Target, a DUF2513 domain-containing protein: MKMNINLIRDILLQSEINKFIFPKFEESIYKRPELEFLDKYTISEVVYHLKIIEQEKLLEMSFYRNSIEVKDLTAKGHFFLLEIRDNSVWEKTLNISKKIGVSSLTALKDIAVQVSSSLIVNYFK

Starting minibinder: QKLSKKELIERANYLRKGIRIAAEEGSAEFAKKAKEVKSRLKLVEKLIKEMEEEEEEGGEENN

Structure prediction before any mutation:
């Protein structure tokens, strides 16, 4: 399954607003949260991305037998989101990452830091 | 594309939040990150101030 970086960003943005519970599989007794940005994704797609986020330690999460509790951003998650939350920064970051073939979240964040700094500096010139 | 004053104010608010989070975390790693964020915040605040000065000049014409 291919990593969808936009889905990761949307999950982080939502976690700043509220916590939620997500089903681990279709047979789970837990319902999908009523979050519009999740509607176009399957349960397995969302779970895949939640596992990536947990491995990167960006969210405080609990993995139960049938559900995943998404609690809050970690400090690492807050600083990661700080760099990628702005749409204009994010769009340029994605374009650069495609050109040079970057696919890790750490490398994307580093590019986003450089893009954000460049936009501010160029504004003064 | 030129950033709006609203977008710059939102960025300043997020940068201030990052500084607060780093202080709450307390580690040397996040203290270093906060220092970098403070530098970026100064640049954003300077730009906001310049935009407000431009608005004052335009407002004088309307008076």
């Amino acid at each position: 399954m291919k990593m969808n970086i936009n889905l990761i960003r949307d999950i982080l943005l939502q976690s700043e607003i509220n916590k939620f519970i997500f089903p681990k599989f279709e047979e789970s007794i837990y319902k999908r949260p009523e979050l519009e940005f999740l509607d176009k994704y399957t349960i397995s797609e969302v779970v895949y991305h939640l596992k990536i986020i947990e491995q990167e330690k960006l969210l405080e999460m609990s993995f139960y037998r049938n559900s995943i509790e998404v609690k809050d951003l970690t400090a690492k998650g807050h600083f990661f989101l700080l760099e990628i939350r702005d749409n204009s920064v994010w769009e340029k970051t994605l374009n650069i990452s495609k050109k040079i073939g970057v696919s890790s979240l750490t490398a994307l964040k580093d590019i986003a830091v450089q893009v954000s700094s460049s936009l501010i500096v160029n504004y003064f010139k | 594309q030129k950033l709006s004053k609203k977008e710059l104010i939102e960025r300043a608010n997020y940068l201030r939040k990052g500084i607060r989070i780093a202080a709450e975390e307390g580690s040397a790693e996040f203290a270093k990150k906060a220092k970098e964020v403070k530098s970026r915040l100064k640049l954003v605040e300077k730009l906001i101030k310049e935009m407000e000065e431009e608005e004052e000049e335009g407002g004088e014409e309307n008076n």

All structures and effects reported here come from computer prediction, not from measurement.

## Mutant 1: Q1D

Problem: The starting binder has no reliably modelled position on the target, so its Q1 has no known partners. What does Q1D do?

Solution: Predicted binding stays about the same, and the placement remains uncertain. The starting design stays as the parent sequence, the best so far, on which each mutant is built.

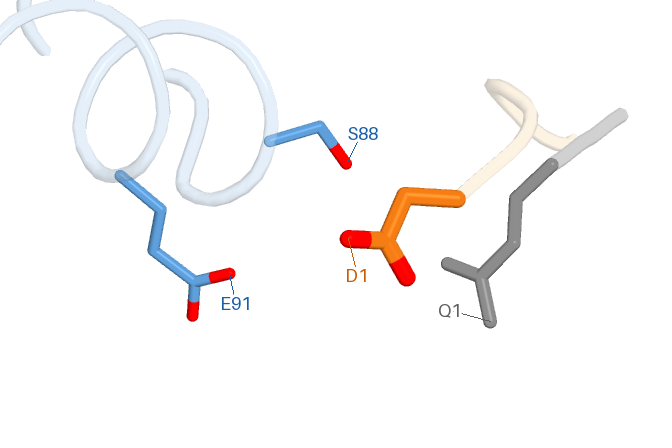
Binder swap Q1D near target S88 and E91, with the old side chain gray, the new one orange and target residues blue. The close-ups each come from a single predicted structure, whose polar contacts are dashed; the discussion ignores those that don't recur across predictions.

## Mutant 2: I21K

Problem: Binder I21, in the first helix, also has no dependable contacts. How does a positive charge, I21K, fare?

Solution: The swap is predicted to weaken binding and is dropped. With neither version placed reliably, contacts cannot explain why.

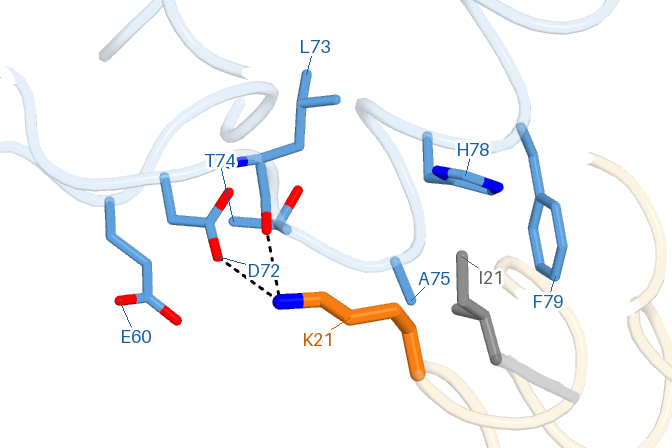
Binder swap I21K with target residues including A75, H78 and F79.

## Mutant 3: I21L

Problem: What if the same binder residue stays hydrophobic and changes only its branching, as in I21L?

Solution: This too is predicted to diminish binding, so I21 stays. The placement is still uncertain and offers no explanation.

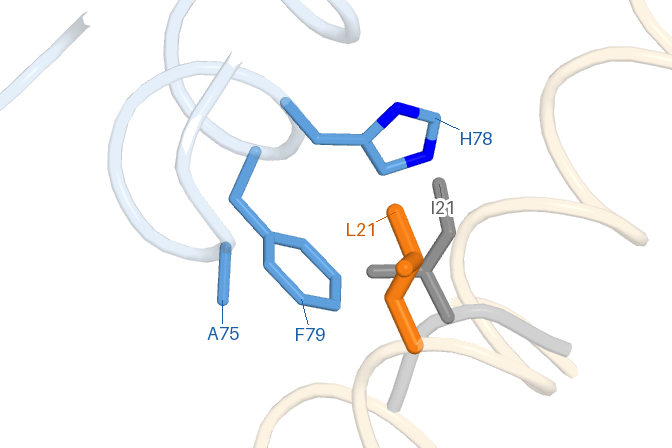
Binder swap I21L with target A75, H78 and F79.

## Mutant 4: S4P+G18L

Problem: Binder S4 lies in the opening loop and G18 in the first helix, neither with established partners. What comes of S4P+G18L?

Solution: The pair is predicted to strengthen binding and becomes the parent sequence. The binder now settles with L18 against target H78, F79 and L82, while P4 makes no consistent contact. Leucine may supply a hydrophobic surface that glycine lacks, and proline may stiffen the loop, but their contributions cannot be separated.

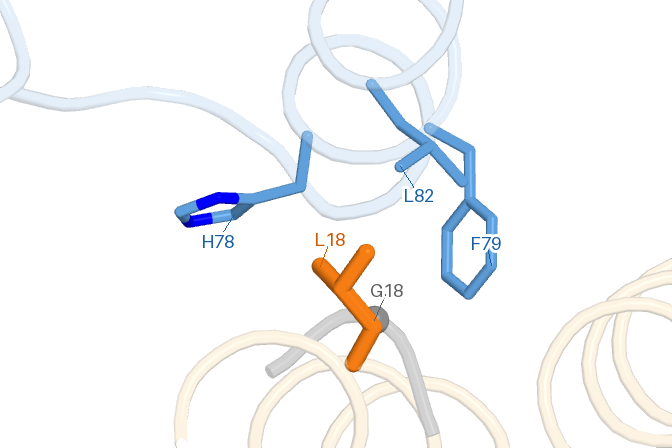
Binder swap G18L with target H78, F79 and L82.

## Mutant 5: L18T

Problem: Binder L18 rests against target H78, F79 and L82. What happens with the smaller, partly polar side chain of L18T?

Solution: The swap is predicted to boost binding greatly and is carried forward. T18 touches the same residues, but the binder shifts. Its Q1 backbone hydrogen-bonds to target N122, its K2 meets N122 and Y123, and its K33 leaves the like charge of target K109. Binder Y14 gives up a hydrogen bond to target R85, and binder R40 loses target I120. The smaller side chain probably allows a better overall seating.

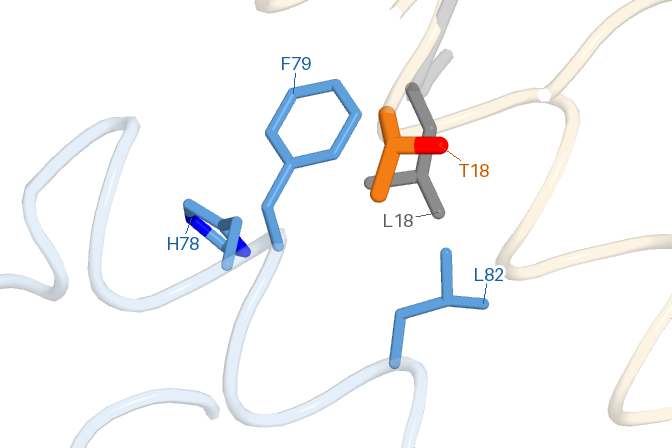
Binder swap L18T with target H78, F79 and L82.

## Mutant 6: Q1D

Problem: The backbone of binder Q1 now hydrogen-bonds to target N122. What does Q1D do in this setting?

Solution: It is predicted to strengthen binding and joins the parent sequence. D1 keeps that bond and adds a salt bridge to target K92. Binder L3 loses target I120 but gains a backbone-to-backbone hydrogen bond with L119. The same swap was neutral earlier, presumably because a charge helps only once it is held near a partner.

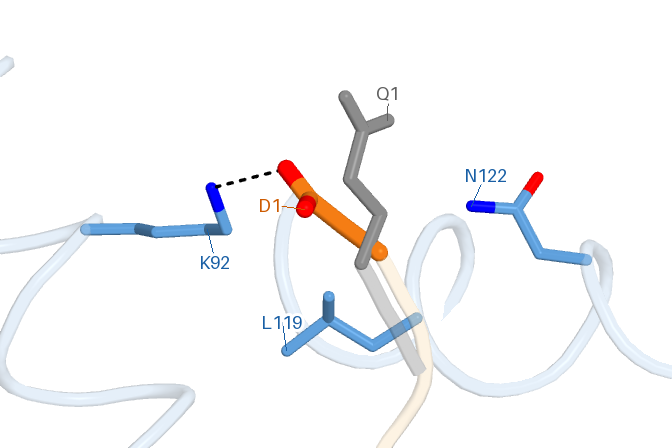
Binder swap Q1D with target K92, L119 and N122.

## Mutant 7: R11Q+L47A

Problem: Binder R11 forms a salt bridge with target D86, and binder L47, in the second helix, lies against target Y123 and F124. How does R11Q+L47A compare?

Solution: The pair is predicted to weaken binding and is set aside. A47 still reaches both rings, but Q11 only grazes target D86, V89, S116 and I120, and binder E7 now sits near the like charge of D86. The lost salt bridge is a plausible cause, though this mutant cannot separate the swaps.

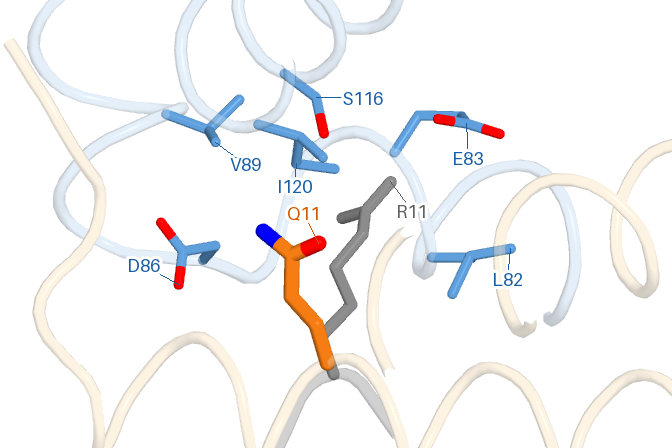
Binder swap R11Q, from the double mutant, with target residues including D86, V89, S116 and I120.

## Mutant 8: R11Q

Problem: What does R11Q alone do, changing the binder residue paired with target D86 while leaving L47 in place?

Solution: It is predicted to diminish binding sharply, so R11 stays. Q11 hydrogen-bonds to D86 but cannot balance its charge. Binder E7 again lies near D86 and loses its hydrogen bond to the target S88 backbone. Arginine likely both anchors the helix and offsets these two acids. L47A apparently softened the loss before, for reasons the contacts leave unclear.

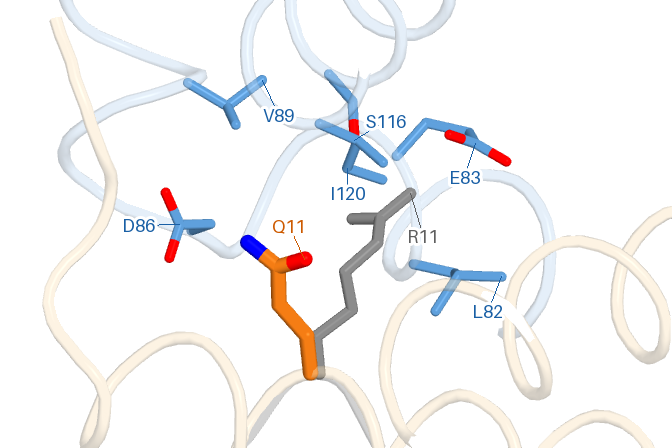
Binder swap R11Q with target residues including L82, E83 and D86.

## Mutant 9: K33I

Problem: Binder K33, in the second helix, leans on target F79. What follows from the hydrophobic swap K33I?

Solution: The mutant is predicted to weaken binding severely and is discarded. The binder no longer has a reliable placement. Lysine's flexible chain may lie along the ring in a way that branched isoleucine cannot, but there are no contacts to confirm this.

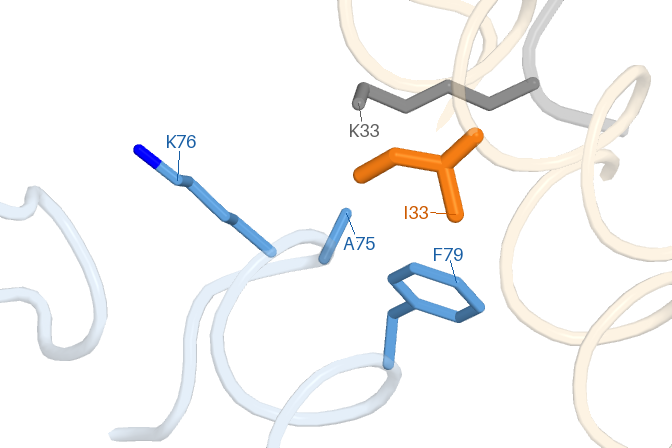
Binder swap K33I with target A75, K76 and F79.

## Mutant 10: Y14S

Problem: Binder Y14 hydrogen-bonds to target H78 and nestles against L81, L82 and R85. What happens with Y14S, a hydroxyl without the ring?

Solution: The swap is predicted to diminish binding greatly and is not kept. S14 hydrogen-bonds to target R85 but loses H78 and both leucines, and binder T18 also parts from H78. A hydroxyl alone seems unable to replace the ring's reach and surface.

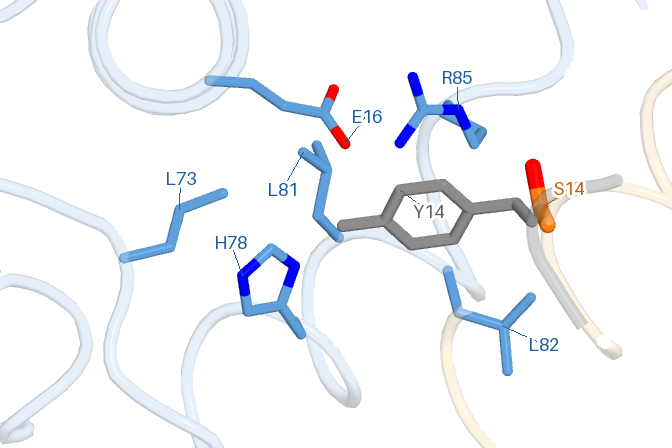
Binder swap Y14S with target residues including H78, L81, L82 and R85.

## Mutant 11: Y14W

Problem: How does a larger ring, Y14W, fare at the binder position touching target H78, L81, L82 and R85?

Solution: It is predicted to weaken binding, though less than serine, and Y14 remains. W14 lies against target E16 and R85, without the leucines or the H78 bond. Aromatic bulk probably recovers some contact, but in a different place.

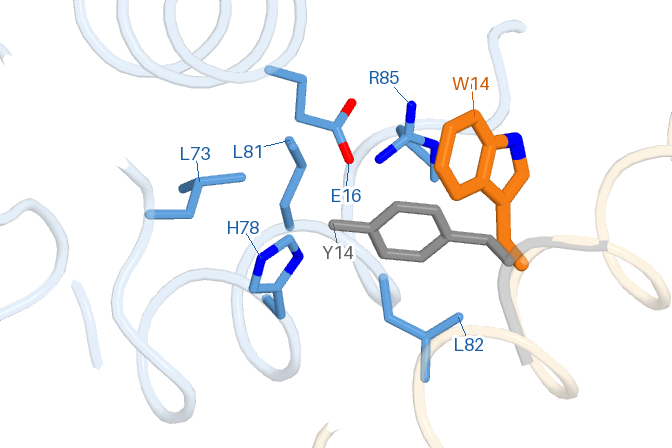
Binder swap Y14W with target residues including E16, H78 and R85.

## Mutant 12: Y14Q

Problem: Glutamine is flexible and can form hydrogen bonds. What does Y14Q do in that binder slot between target H78, L81, L82 and R85?

Solution: Predicted binding weakens markedly, and the parent sequence stands. Q14 touches only target R85, and binder D1 and K2 lose contacts with target N122. All three replacements give up H78 and the leucines, suggesting that tyrosine's shape and hydroxyl work together.

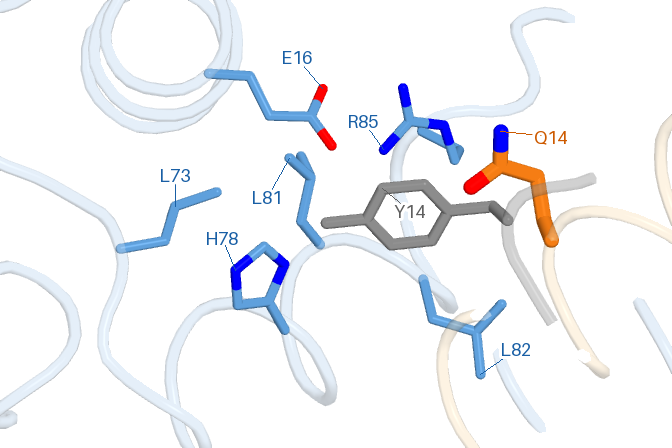
Binder swap Y14Q with target residues including H78, L81, L82 and R85.

## Mutant 13: R11N+A22W

Problem: Binder R11 pairs with target D86, and the small binder A22 sits against target F79. What is the effect of R11N+A22W?

Solution: The pair is predicted to diminish binding drastically and is dropped. The binder's placement becomes uncertain. Asparagine removes the positive charge and tryptophan may crowd F79, but neither can be blamed alone.

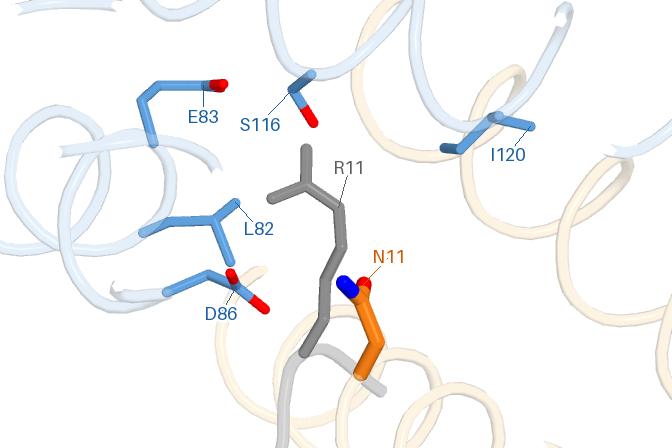
Binder swap R11N with target residues including L82, E83 and D86.

## Mutant 14: D1R

Problem: Binder D1 has a salt bridge to target K92 and a backbone hydrogen bond to N122. What does reversing its charge, D1R, do?

Solution: The reversal is predicted to weaken binding greatly, so D1 stays. R1 finds no lasting partner, binder K2 loses target N122, and binder L3 loses its backbone bonds to target L119 and Y123. Repulsion from K92 may loosen the whole loop.

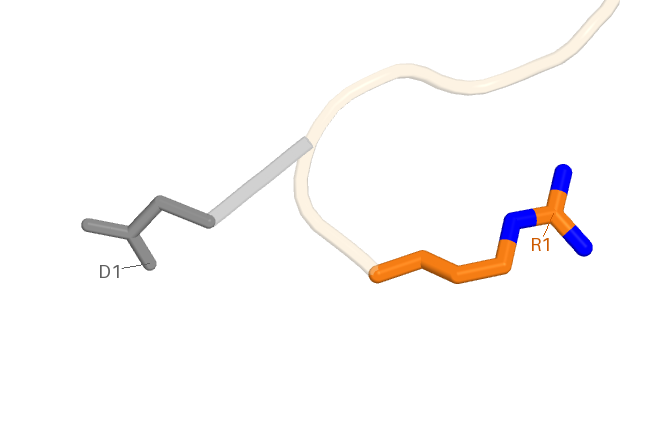
Binder swap D1R, with the old binder laid onto the new pose and no target residue close enough to draw.

## Mutant 15: L47F

Problem: Binder L47 touches the rings of target Y123 and F124. How does another ring, L47F, fare there?

Solution: It is predicted to diminish binding substantially and is not adopted. F47 keeps both contacts and adds target I120, yet binder L43 loses target F124 and binder L3 loses its backbone bond to target L119. The extra bulk probably displaces neighboring contacts.

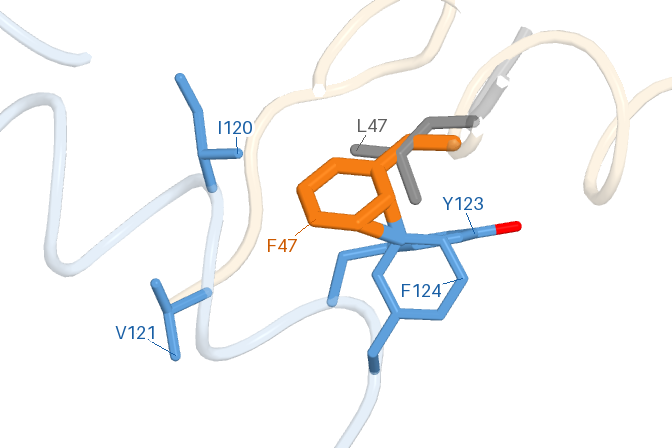
Binder swap L47F with target I120, V121, Y123 and F124.

## Mutant 16: R40K

Problem: Binder R40, in the second helix, forms a salt bridge with target E83. What changes with R40K?

Solution: Predicted binding is essentially unchanged, and the parent sequence keeps R40. K40 makes the same salt bridge, while binder R11 gains a hydrogen bond to the target L82 backbone. Either positive side chain appears to serve.

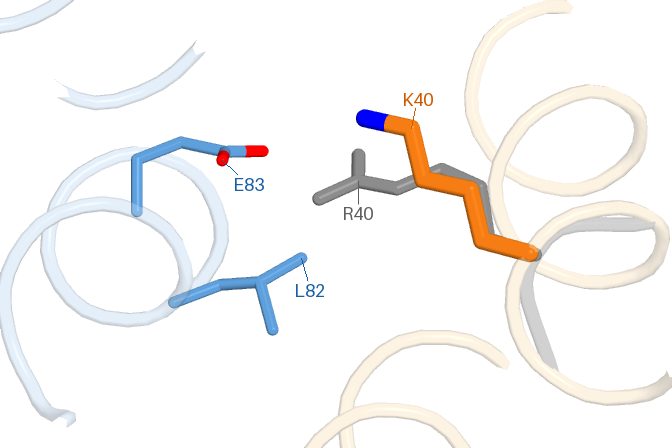
Binder swap R40K with target L82 and E83.

## Mutant 17: K5I

Problem: Binder K5, at the start of the first helix, only brushes target Y123. What does K5I do?

Solution: The swap is predicted to weaken binding sharply and is discarded. I5 has no consistent target contact, and binder R11 fits less closely against target D86. These small changes do not explain so large an effect.

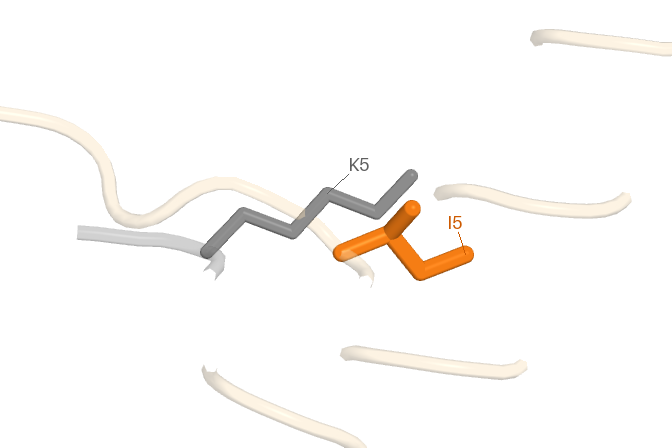
Binder swap K5I, with no target residue close enough to draw.

## Mutant 18: P4S+R11E

Problem: Binder P4 lightly skims target S88 and Y123, while binder R11 pairs with target D86. What results from P4S+R11E?

Solution: The pair is predicted to diminish binding severely and is dropped. No reliable placement remains. Repulsion between binder E11 and target D86 would fit the other results at this position, but the loss of proline may also contribute.

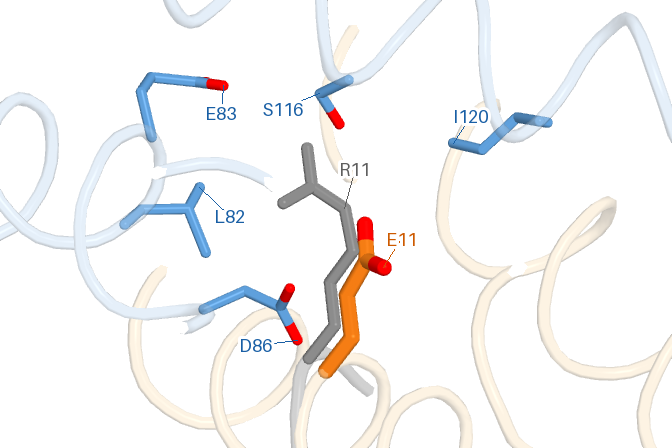
Binder swap R11E with target residues including L82, E83 and D86.

## What the target wants

The best design is mutant 6, which carries Q1D+S4P+G18T and is predicted to bind far more strongly than the start, with a confidently modelled interface.

Final sequence: DKLPKKELIERANYLRKTIRIAAEEGSAEFAKKAKEVKSRLKLVEKLIKEMEEEEEEGGEENN

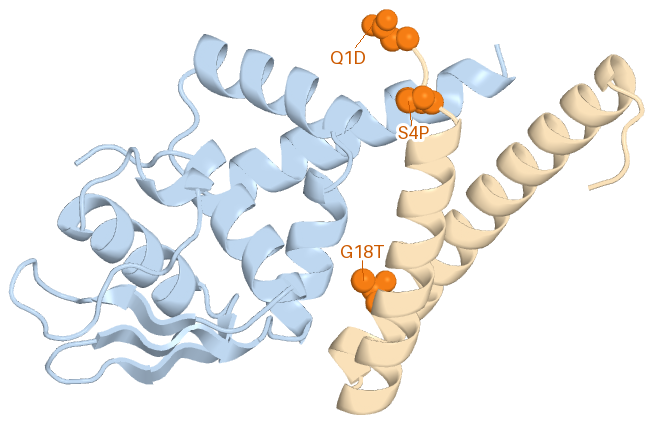
The final complex, with the target pale blue, the binder pale orange and the side chains that differ from the start as orange spheres.

Along the target helix bearing H78, F79, L81 and L82, the predictions favor tyrosine at binder position 14 and the compact threonine at 18. Binder L15, I21, A22, F30, K33 and V37 complete this contact surface. Around it they favor matched charges: binder D1 for target K92, binder R11 for target D86, and arginine or lysine at binder position 40 for target E83. Near the target's C-terminus, the binder's opening loop supplies backbone hydrogen bonds, while its L43 and L47 cover F124.

The predictions argue against removing the binder's positive charge at 11, reversing the charge at 1, replacing Y14 with serine, glutamine or tryptophan, adding bulk at 18 or 47, and trading K5 or K33 for isoleucine.